Scientist: What is the starting design, and how does it sit? The target is a peptidase A2 domain-containing protein from the Parcubacteria group, possibly just one domain of it.

Target sequence: MKFQYWTASGVLDTRGKMVKRPMLEVEFVDKDGIKTNAVGLIDSGADTTMLNIQYADSLGIKLDEKNTRNILGVGNGTVRVYVSRFRFKIKRMEGGEIEVPAWYVDSNNVDILLGQEVFFELFKIKFEKDHGVFELSQVKK

Starting nanobody: QVQLQESGGGLVQPGGSLRLSCAASGSISSINIMGWYRQPPGKQREWVATILGNGEAYYADSVKGRFAISRDNAKNTVYLQMNDLKPEDTAVYYCNARGRGGSSWGQGTQVTVSS

Structure prediction before any mutation:
Amino acid sequence: MKFQYWTASGVLDTRGKMVKRPMLEVEFVDKDGIKTNAVGLIDSGADTTMLNIQYADSLGIKLDEKNTRNILGVGNGTVRVYVSRFRFKIKRMEGGEIEVPAWYVDSNNVDILLGQEVFFELFKIKFEKDHGVFELSQVKK
Amino acid sequence: QVQLQESGGGLVQPGGSLRLSCAASGSISSINIMGWYRQPPGKQREWVATILGNGEAYYADSVKGRFAISRDNAKNTVYLQMNDLKPEDTAVYYCNARGRGGSSWGQGTQVTVSS
């Protein structure tokens, strides 16, 4: 299934063109039963899916201080992440709910990154930025 | 947790416009995920729009191109500009902030679109 690259409003590349990103719209039902939409960057450079920690309450995730790791952060030093899971549906795509391992991070630089672990194993992903599109195809068997 | 108060609702004719405001009791500069939800008569509360700390915004399909969410961190306020209003937009509109310690909801403001 083909998806459009997302134009990052107000962000220019070194040529003065608007930056475009491979953003995937995802849906989840929060702990109060409210359907919520968000967008995740498809990030082949991320080992594990990452979410801003501010999503955890709405996802009904109780973060465990005993289930944390320190990873290399942006800037100086390391950042602490909470190890959990992220369950979502891909908007406009047939299929059920997807669940991936996820790191929840307290960082203003992270919203949602869809990373290598599990997510990149479920789909063949074709990037055609020259046409402003990317394609997801389910991996069979 | 910040306290949220919506305002700007009212009665408007189809095709009209309203601007909702959501005033926070404290700083919203550290709150990355803020949004608007609505509860139509006899229905469950549904998502309308989200705005991130960096100004990026996302919308439900039913309101894309008609509604615009914005935030002013200096005034601790989130706005929803609603244009080309339709009868199906009739609802109580709620502001939401998702913080590390939990979500905050406002009391709601009624929007009625009726000829």

Colleague: Every structure and outcome here is a computed prediction, with nothing measured experimentally. Numbering runs sequentially along each chain, without an antibody scheme. The nanobody's CDR1 and CDR3 meet a target helix bearing Q54, Y55, D57 and S58. Its CDR2 reaches target W6, V39 and D111, while its framework covers a strand at target I34, T36 and N37. Each substitution is made in the nanobody and compared with the template, the best design so far.

Scientist: What does I33L do in CDR1?

Colleague: It is computed to be strongly unfavorable. I33 rests against target Q54 and Y55, whereas the leucine variant has no reliable pose. Leucine is the same size but branches farther from the backbone, so shape probably matters here.

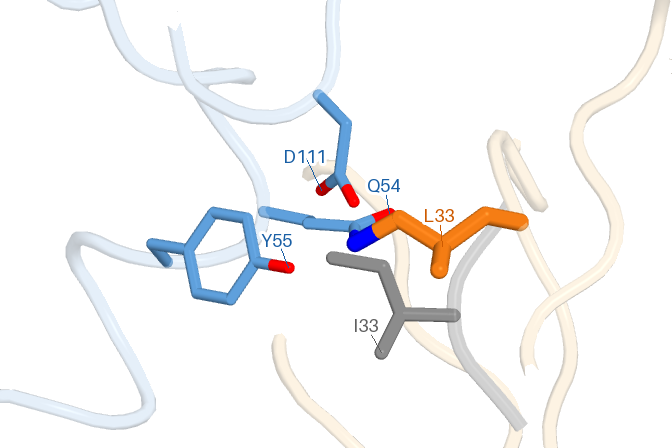
I33L near target Q54, Y55 and D111, with the old side chain gray, the new one orange and target residues blue. These views use one predicted model apiece and draw its polar contacts as dashes; the discussion ignores those that don't recur across predictions.

Scientist: And L52H, in CDR2?

Colleague: Predicted binding is much weaker. L52 lies against target D111. Histidine could in principle hydrogen bond to that acid, but no convincing complex emerges, perhaps because a flat, polar ring fits the space poorly.

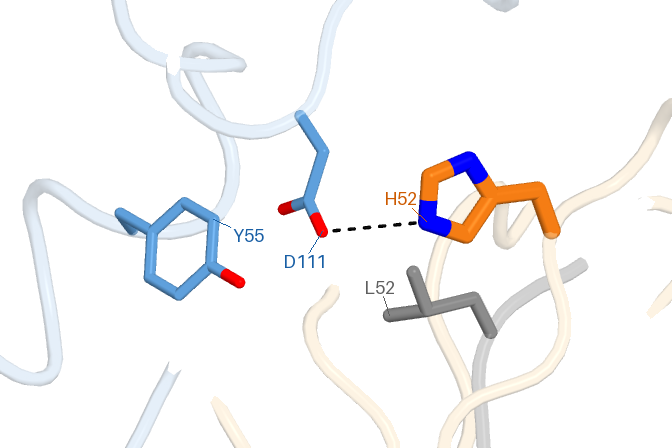
L52H beside target Y55 and D111.

Scientist: How does R98M fare in CDR3?

Colleague: It comes out far behind in the prediction. R98 forms a salt bridge with target D30 and both touches and hydrogen bonds to target S58. Methionine keeps much of the length without the charge or hydrogen bond donors, which may be why the placement becomes uncertain.

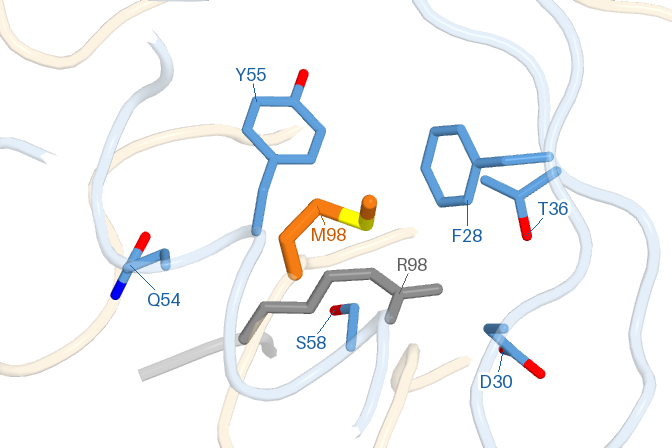
R98M with target F28, D30, T36, Q54, Y55 and S58.

Scientist: What about Y59L, in CDR2?

Colleague: It is less likely to bind, by the model. The tyrosine only grazes target E25, and the leucine only grazes target W6. Nanobody A57 and Y58 gain contacts with target S9 and A8, but CDR1 loses its backbone hydrogen bonds to target Q54 and its packing on Y55. The cost seems to arise away from the substitution.

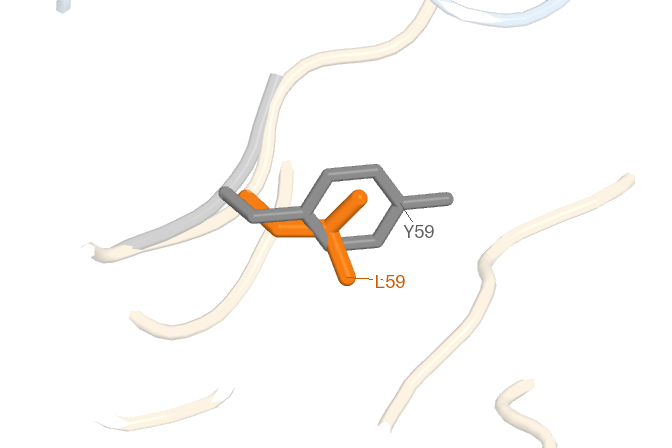
Y59L, with the old binder overlaid on the new pose and no target residue near enough to draw.

Scientist: Back in CDR1, what happens with I31L?

Colleague: This variant is predicted to bind far more weakly and has no dependable pose. I31 merely brushes target Q54, so its contacts do not explain the drop.

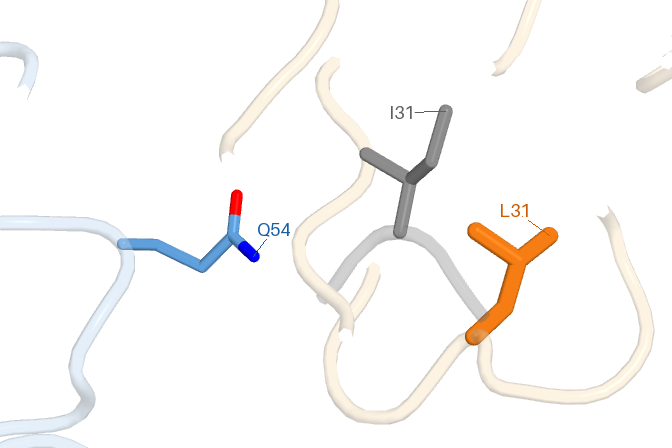
I31L next to target Q54.

Scientist: And its neighbor, with N32D?

Colleague: That is computed to be very unfavorable. N32 hydrogen bonds to target Q54 through its backbone, which aspartate could also do, yet the complex becomes uncertain. A negative charge near target D111 may be the trouble.

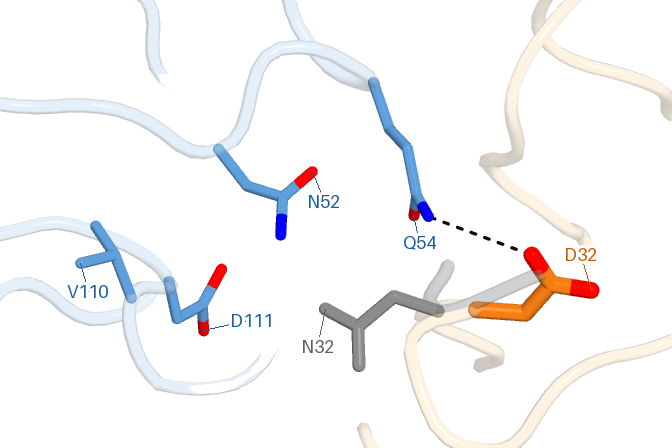
N32D among target N52, Q54, V110 and D111.

Scientist: Where does S103G, in CDR3, land?

Colleague: It comes out behind in the prediction. S103 hydrogen bonds to target D57 through both backbone and side chain, while glycine hardly reaches it. The pose shifts, gaining contacts with target A8, S9 and D111 but losing CDR1's hydrogen bonds to Q54 and packing on Y55. Serine may help hold the nanobody against the helix.

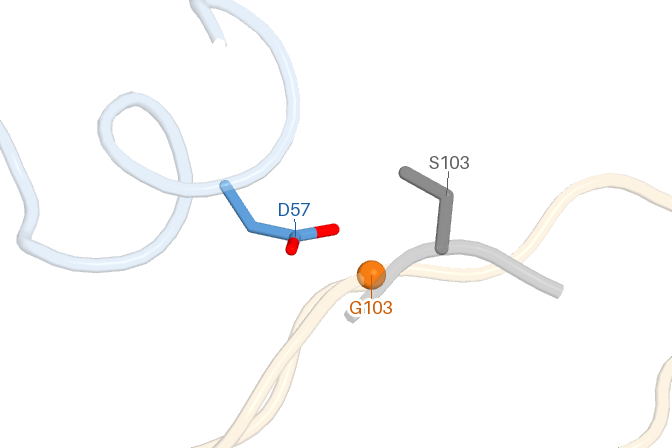
S103G beside target D57.

Scientist: What comes of T50L, in CDR2?

Colleague: It is much less likely to bind, by the model. T50 makes only glancing contact with target N37, and leucine leaves no trustworthy pose. The larger side chain might crowd this spot, though the contacts cannot establish that.

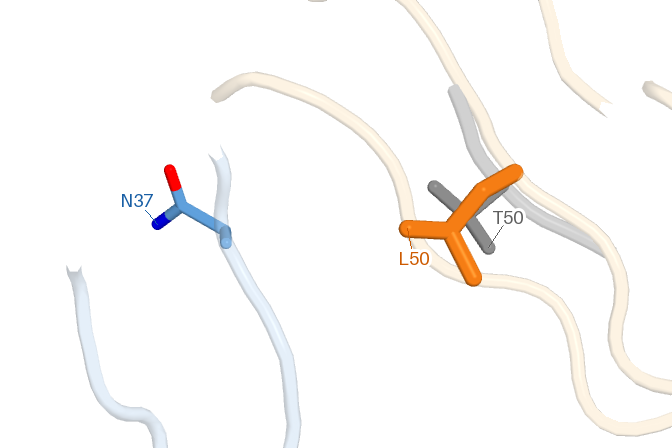
T50L near target N37, with the variant overlaid on the earlier design's pose.

Scientist: How about N32R, in CDR1?

Colleague: Predicted binding is weaker. In place of asparagine's backbone bond to target Q54, arginine forms a salt bridge with target D106 and leans on N108. Nanobody A57 gains a backbone bond to target S9, but R100 loses its packing on target I53, and S103 its backbone bond to target D57. The new salt bridge apparently does not make up for a loosened CDR3.

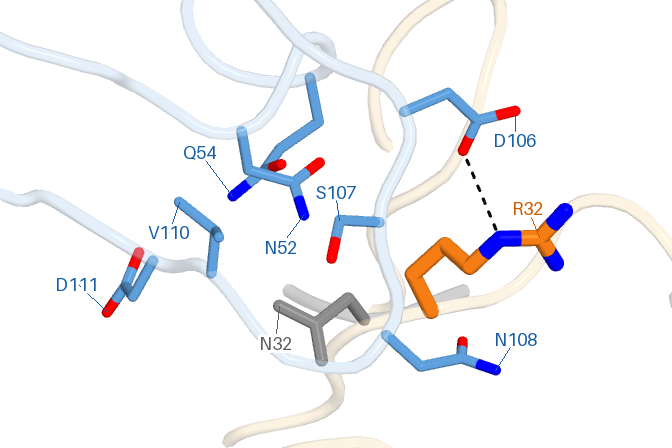
N32R with target N52, Q54, D106, S107, N108, V110 and D111.

Scientist: What does Y58L do in CDR2?

Colleague: It comes out far ahead in the prediction and becomes the template. Tyrosine packs against target W6 and V39. Leucine keeps both and adds target E25, N37 and A38, although nanobody E56 loses its salt bridge with target R21. A compact, nonpolar side chain seems to settle against these strands better than the ring does.

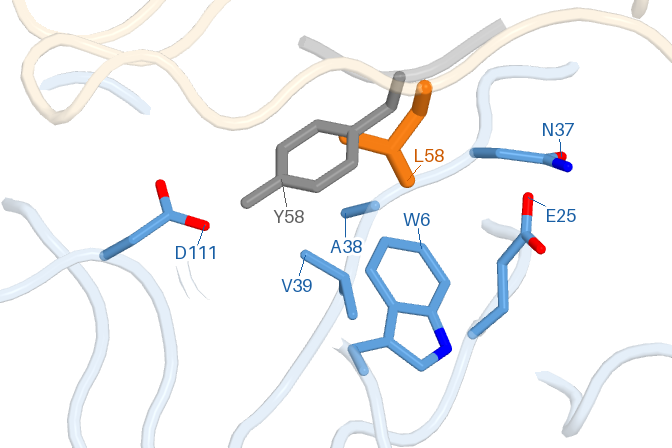
Y58L amid target W6, E25, N37, A38, V39 and D111.

Scientist: On that template, what about S103N in CDR3?

Colleague: It is predicted to bind much more weakly. In this template, serine only skims target D57 and S58, and with asparagine no pose is convincing. Being polar is apparently not enough, and the extra bulk may interfere.

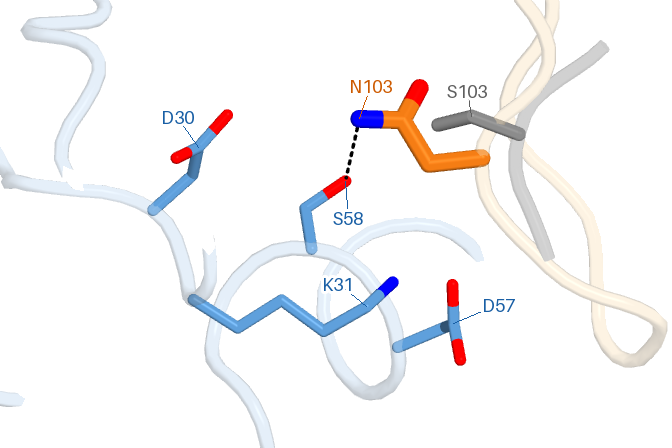
S103N near target D30, K31, D57 and S58.

Scientist: And G53V, in CDR2?

Colleague: It is computed to be favorable, so the template now carries Y58L+G53V. Glycine has no lasting target contact, whereas valine rests on target N108, plausibly filling unused space. The backbone bonds to target Q54 pass from nanobody S30 and N32 to I31 and I33. Nanobody R98 gains packing on target Y55, while L58 lets go of target N37.

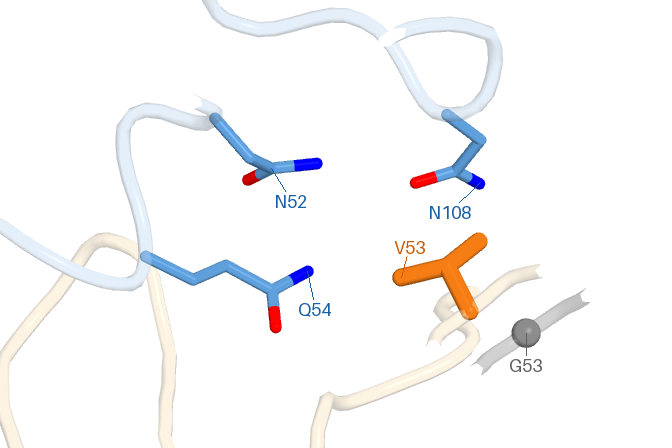
G53V beside target N52, Q54 and N108.

Scientist: How does S103V compare, in CDR3?

Colleague: Predicted binding is far weaker. Serine here makes a backbone bond to target D57, while valine only brushes D57 and S58. The bonds to target Q54 revert to nanobody S30 and N32, and W47 loses target T36, although R98 picks up a salt bridge with target D30. Taken with glycine and asparagine, this suggests a need for a small, polar side chain.

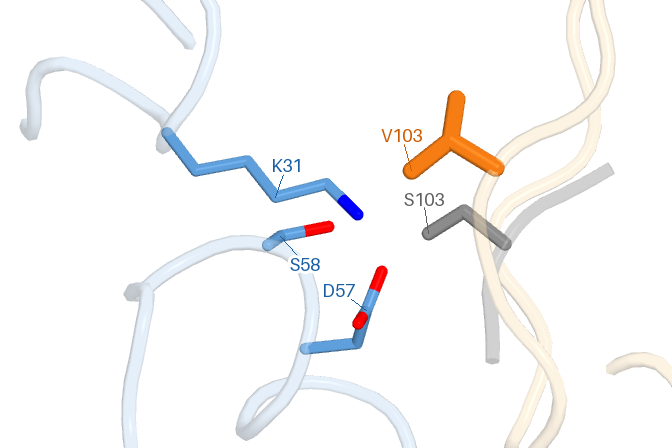
S103V with target K31, D57 and S58.

Scientist: What does I33L do in this template's CDR1?

Colleague: Again it comes out far behind in the prediction. I33 now adds a backbone bond to target Q54 to its packing on Q54 and Y55, and leucine leaves the placement unresolved. The same result on two templates supports a preference for isoleucine's shape.

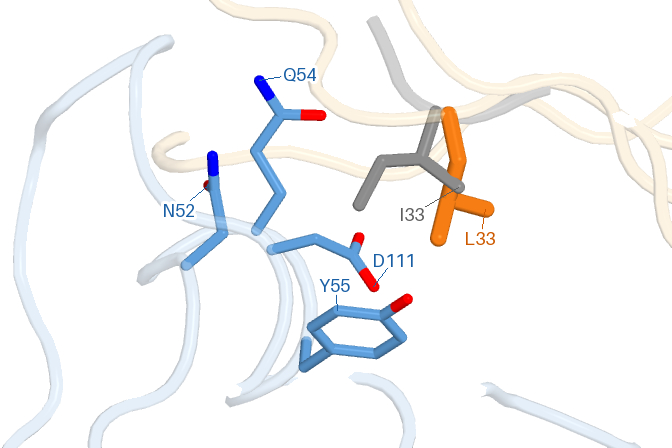
I33L near target N52, Q54, Y55 and D111, with the variant overlaid on the earlier design's pose.

Scientist: And T50D, in CDR2?

Colleague: It is far less likely to bind, by the model. Threonine still scarcely touches target N37, and aspartate gives no credible pose. Since a nonpolar and an acidic replacement both fare poorly, threonine may support the nanobody's local structure, but the contacts leave that open.

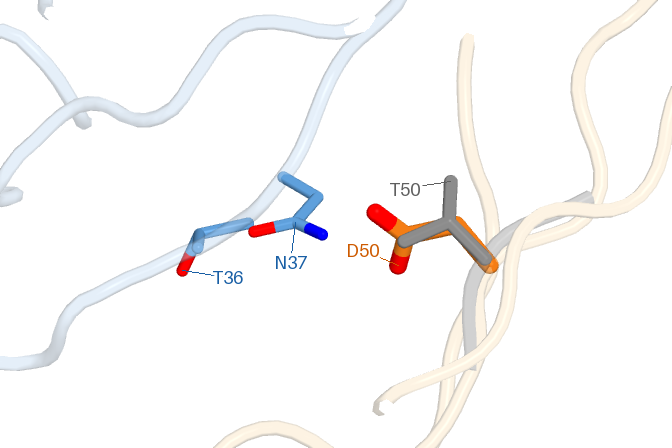
T50D near target T36 and N37, with the variant overlaid on the earlier design's pose.

Scientist: What is the outcome for R98F, in CDR3?

Colleague: It is computed to be highly unfavorable. R98 lies along target Q54 and Y55 and hydrogen bonds to S58, while the phenylalanine variant lacks a reliable pose. Like methionine, phenylalanine offers packing without a polar tip, so arginine's tip probably matters.

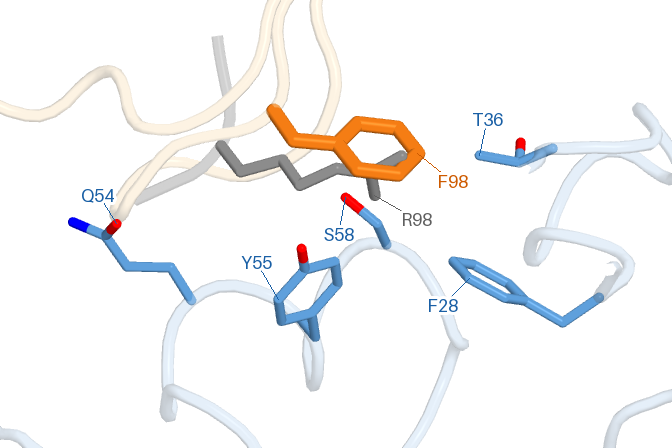
R98F among target F28, T36, Q54, Y55 and S58.

Scientist: What about G102F, also in CDR3?

Colleague: The variant is predicted to bind much more weakly. Glycine just grazes target D57, and with phenylalanine the complex is uncertain. The ring may lack room, or the loop may need glycine's backbone freedom.

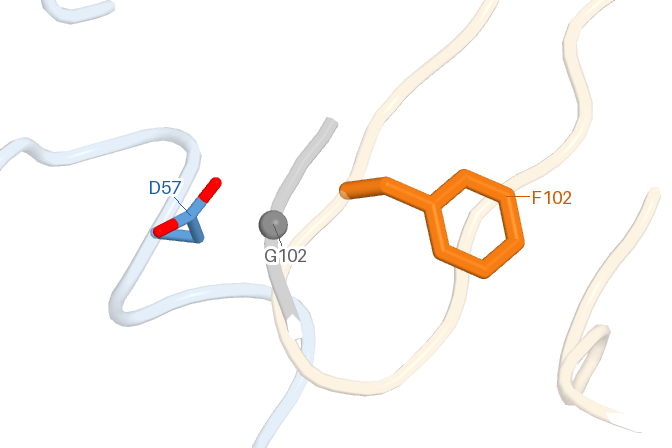
G102F next to target D57.

Scientist: And I31S, in CDR1?

Colleague: Predicted binding is stronger, and the substitution joins the template. I31 makes a backbone bond to target Q54. S31 keeps it and adds another to target N108, while nanobody Y37 loses a hydrogen bond to target T36. Because the new bond uses the backbone, serine may help by letting the loop approach more closely, which leucine's bulk would not allow.

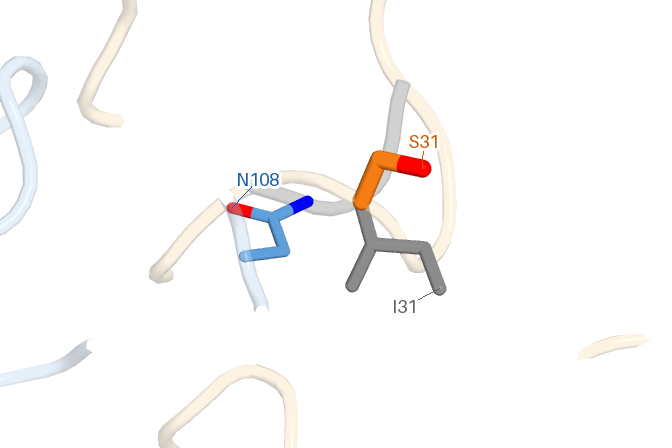
I31S beside target N108.

Scientist: Which design is best overall?

Colleague: The one with I31S+G53V+Y58L. It comes out far ahead of the start in the prediction, with a confidently modelled interface.

Final nanobody: QVQLQESGGGLVQPGGSLRLSCAASGSISSSNIMGWYRQPPGKQREWVATILVNGEALYADSVKGRFAISRDNAKNTVYLQMNDLKPEDTAVYYCNARGRGGSSWGQGTQVTVSS

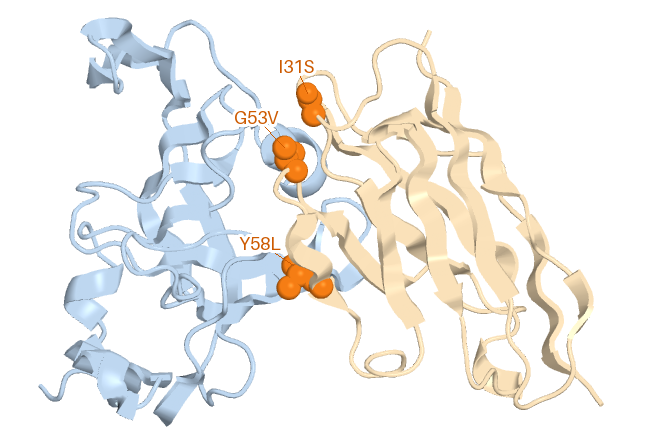
The final complex, with the target pale blue, the nanobody pale orange and side chains that differ from the start as orange spheres.

Scientist: So what does this target want from a binder?

Colleague: The predictions favor a close fit to the target helix. That means isoleucine at nanobody 33 against target Q54 and Y55, arginine at 98 bonding to target S58, and serine at 103 by target D57. Serine at 31 suits the backbone bonds to target Q54 and N108. In CDR2 they favor compact, nonpolar side chains: leucine at 58 on target W6, E25, A38 and V39, valine at 53 on target N108, and leucine at 52 against target D111.

Other contacts persist without being tested by substitution. Nanobody Y37, R45 and W47 cover the target strand around I34 and T36, while R100 and D61 form salt bridges with target D106 and K91, respectively.

The predictions argue against removing the polar tip at nanobody 98, adding charge at 32, adding bulk at 102 or 103, and treating leucine as interchangeable with isoleucine. They also favor keeping T50, Y59 and G102, even though these hardly touch the target.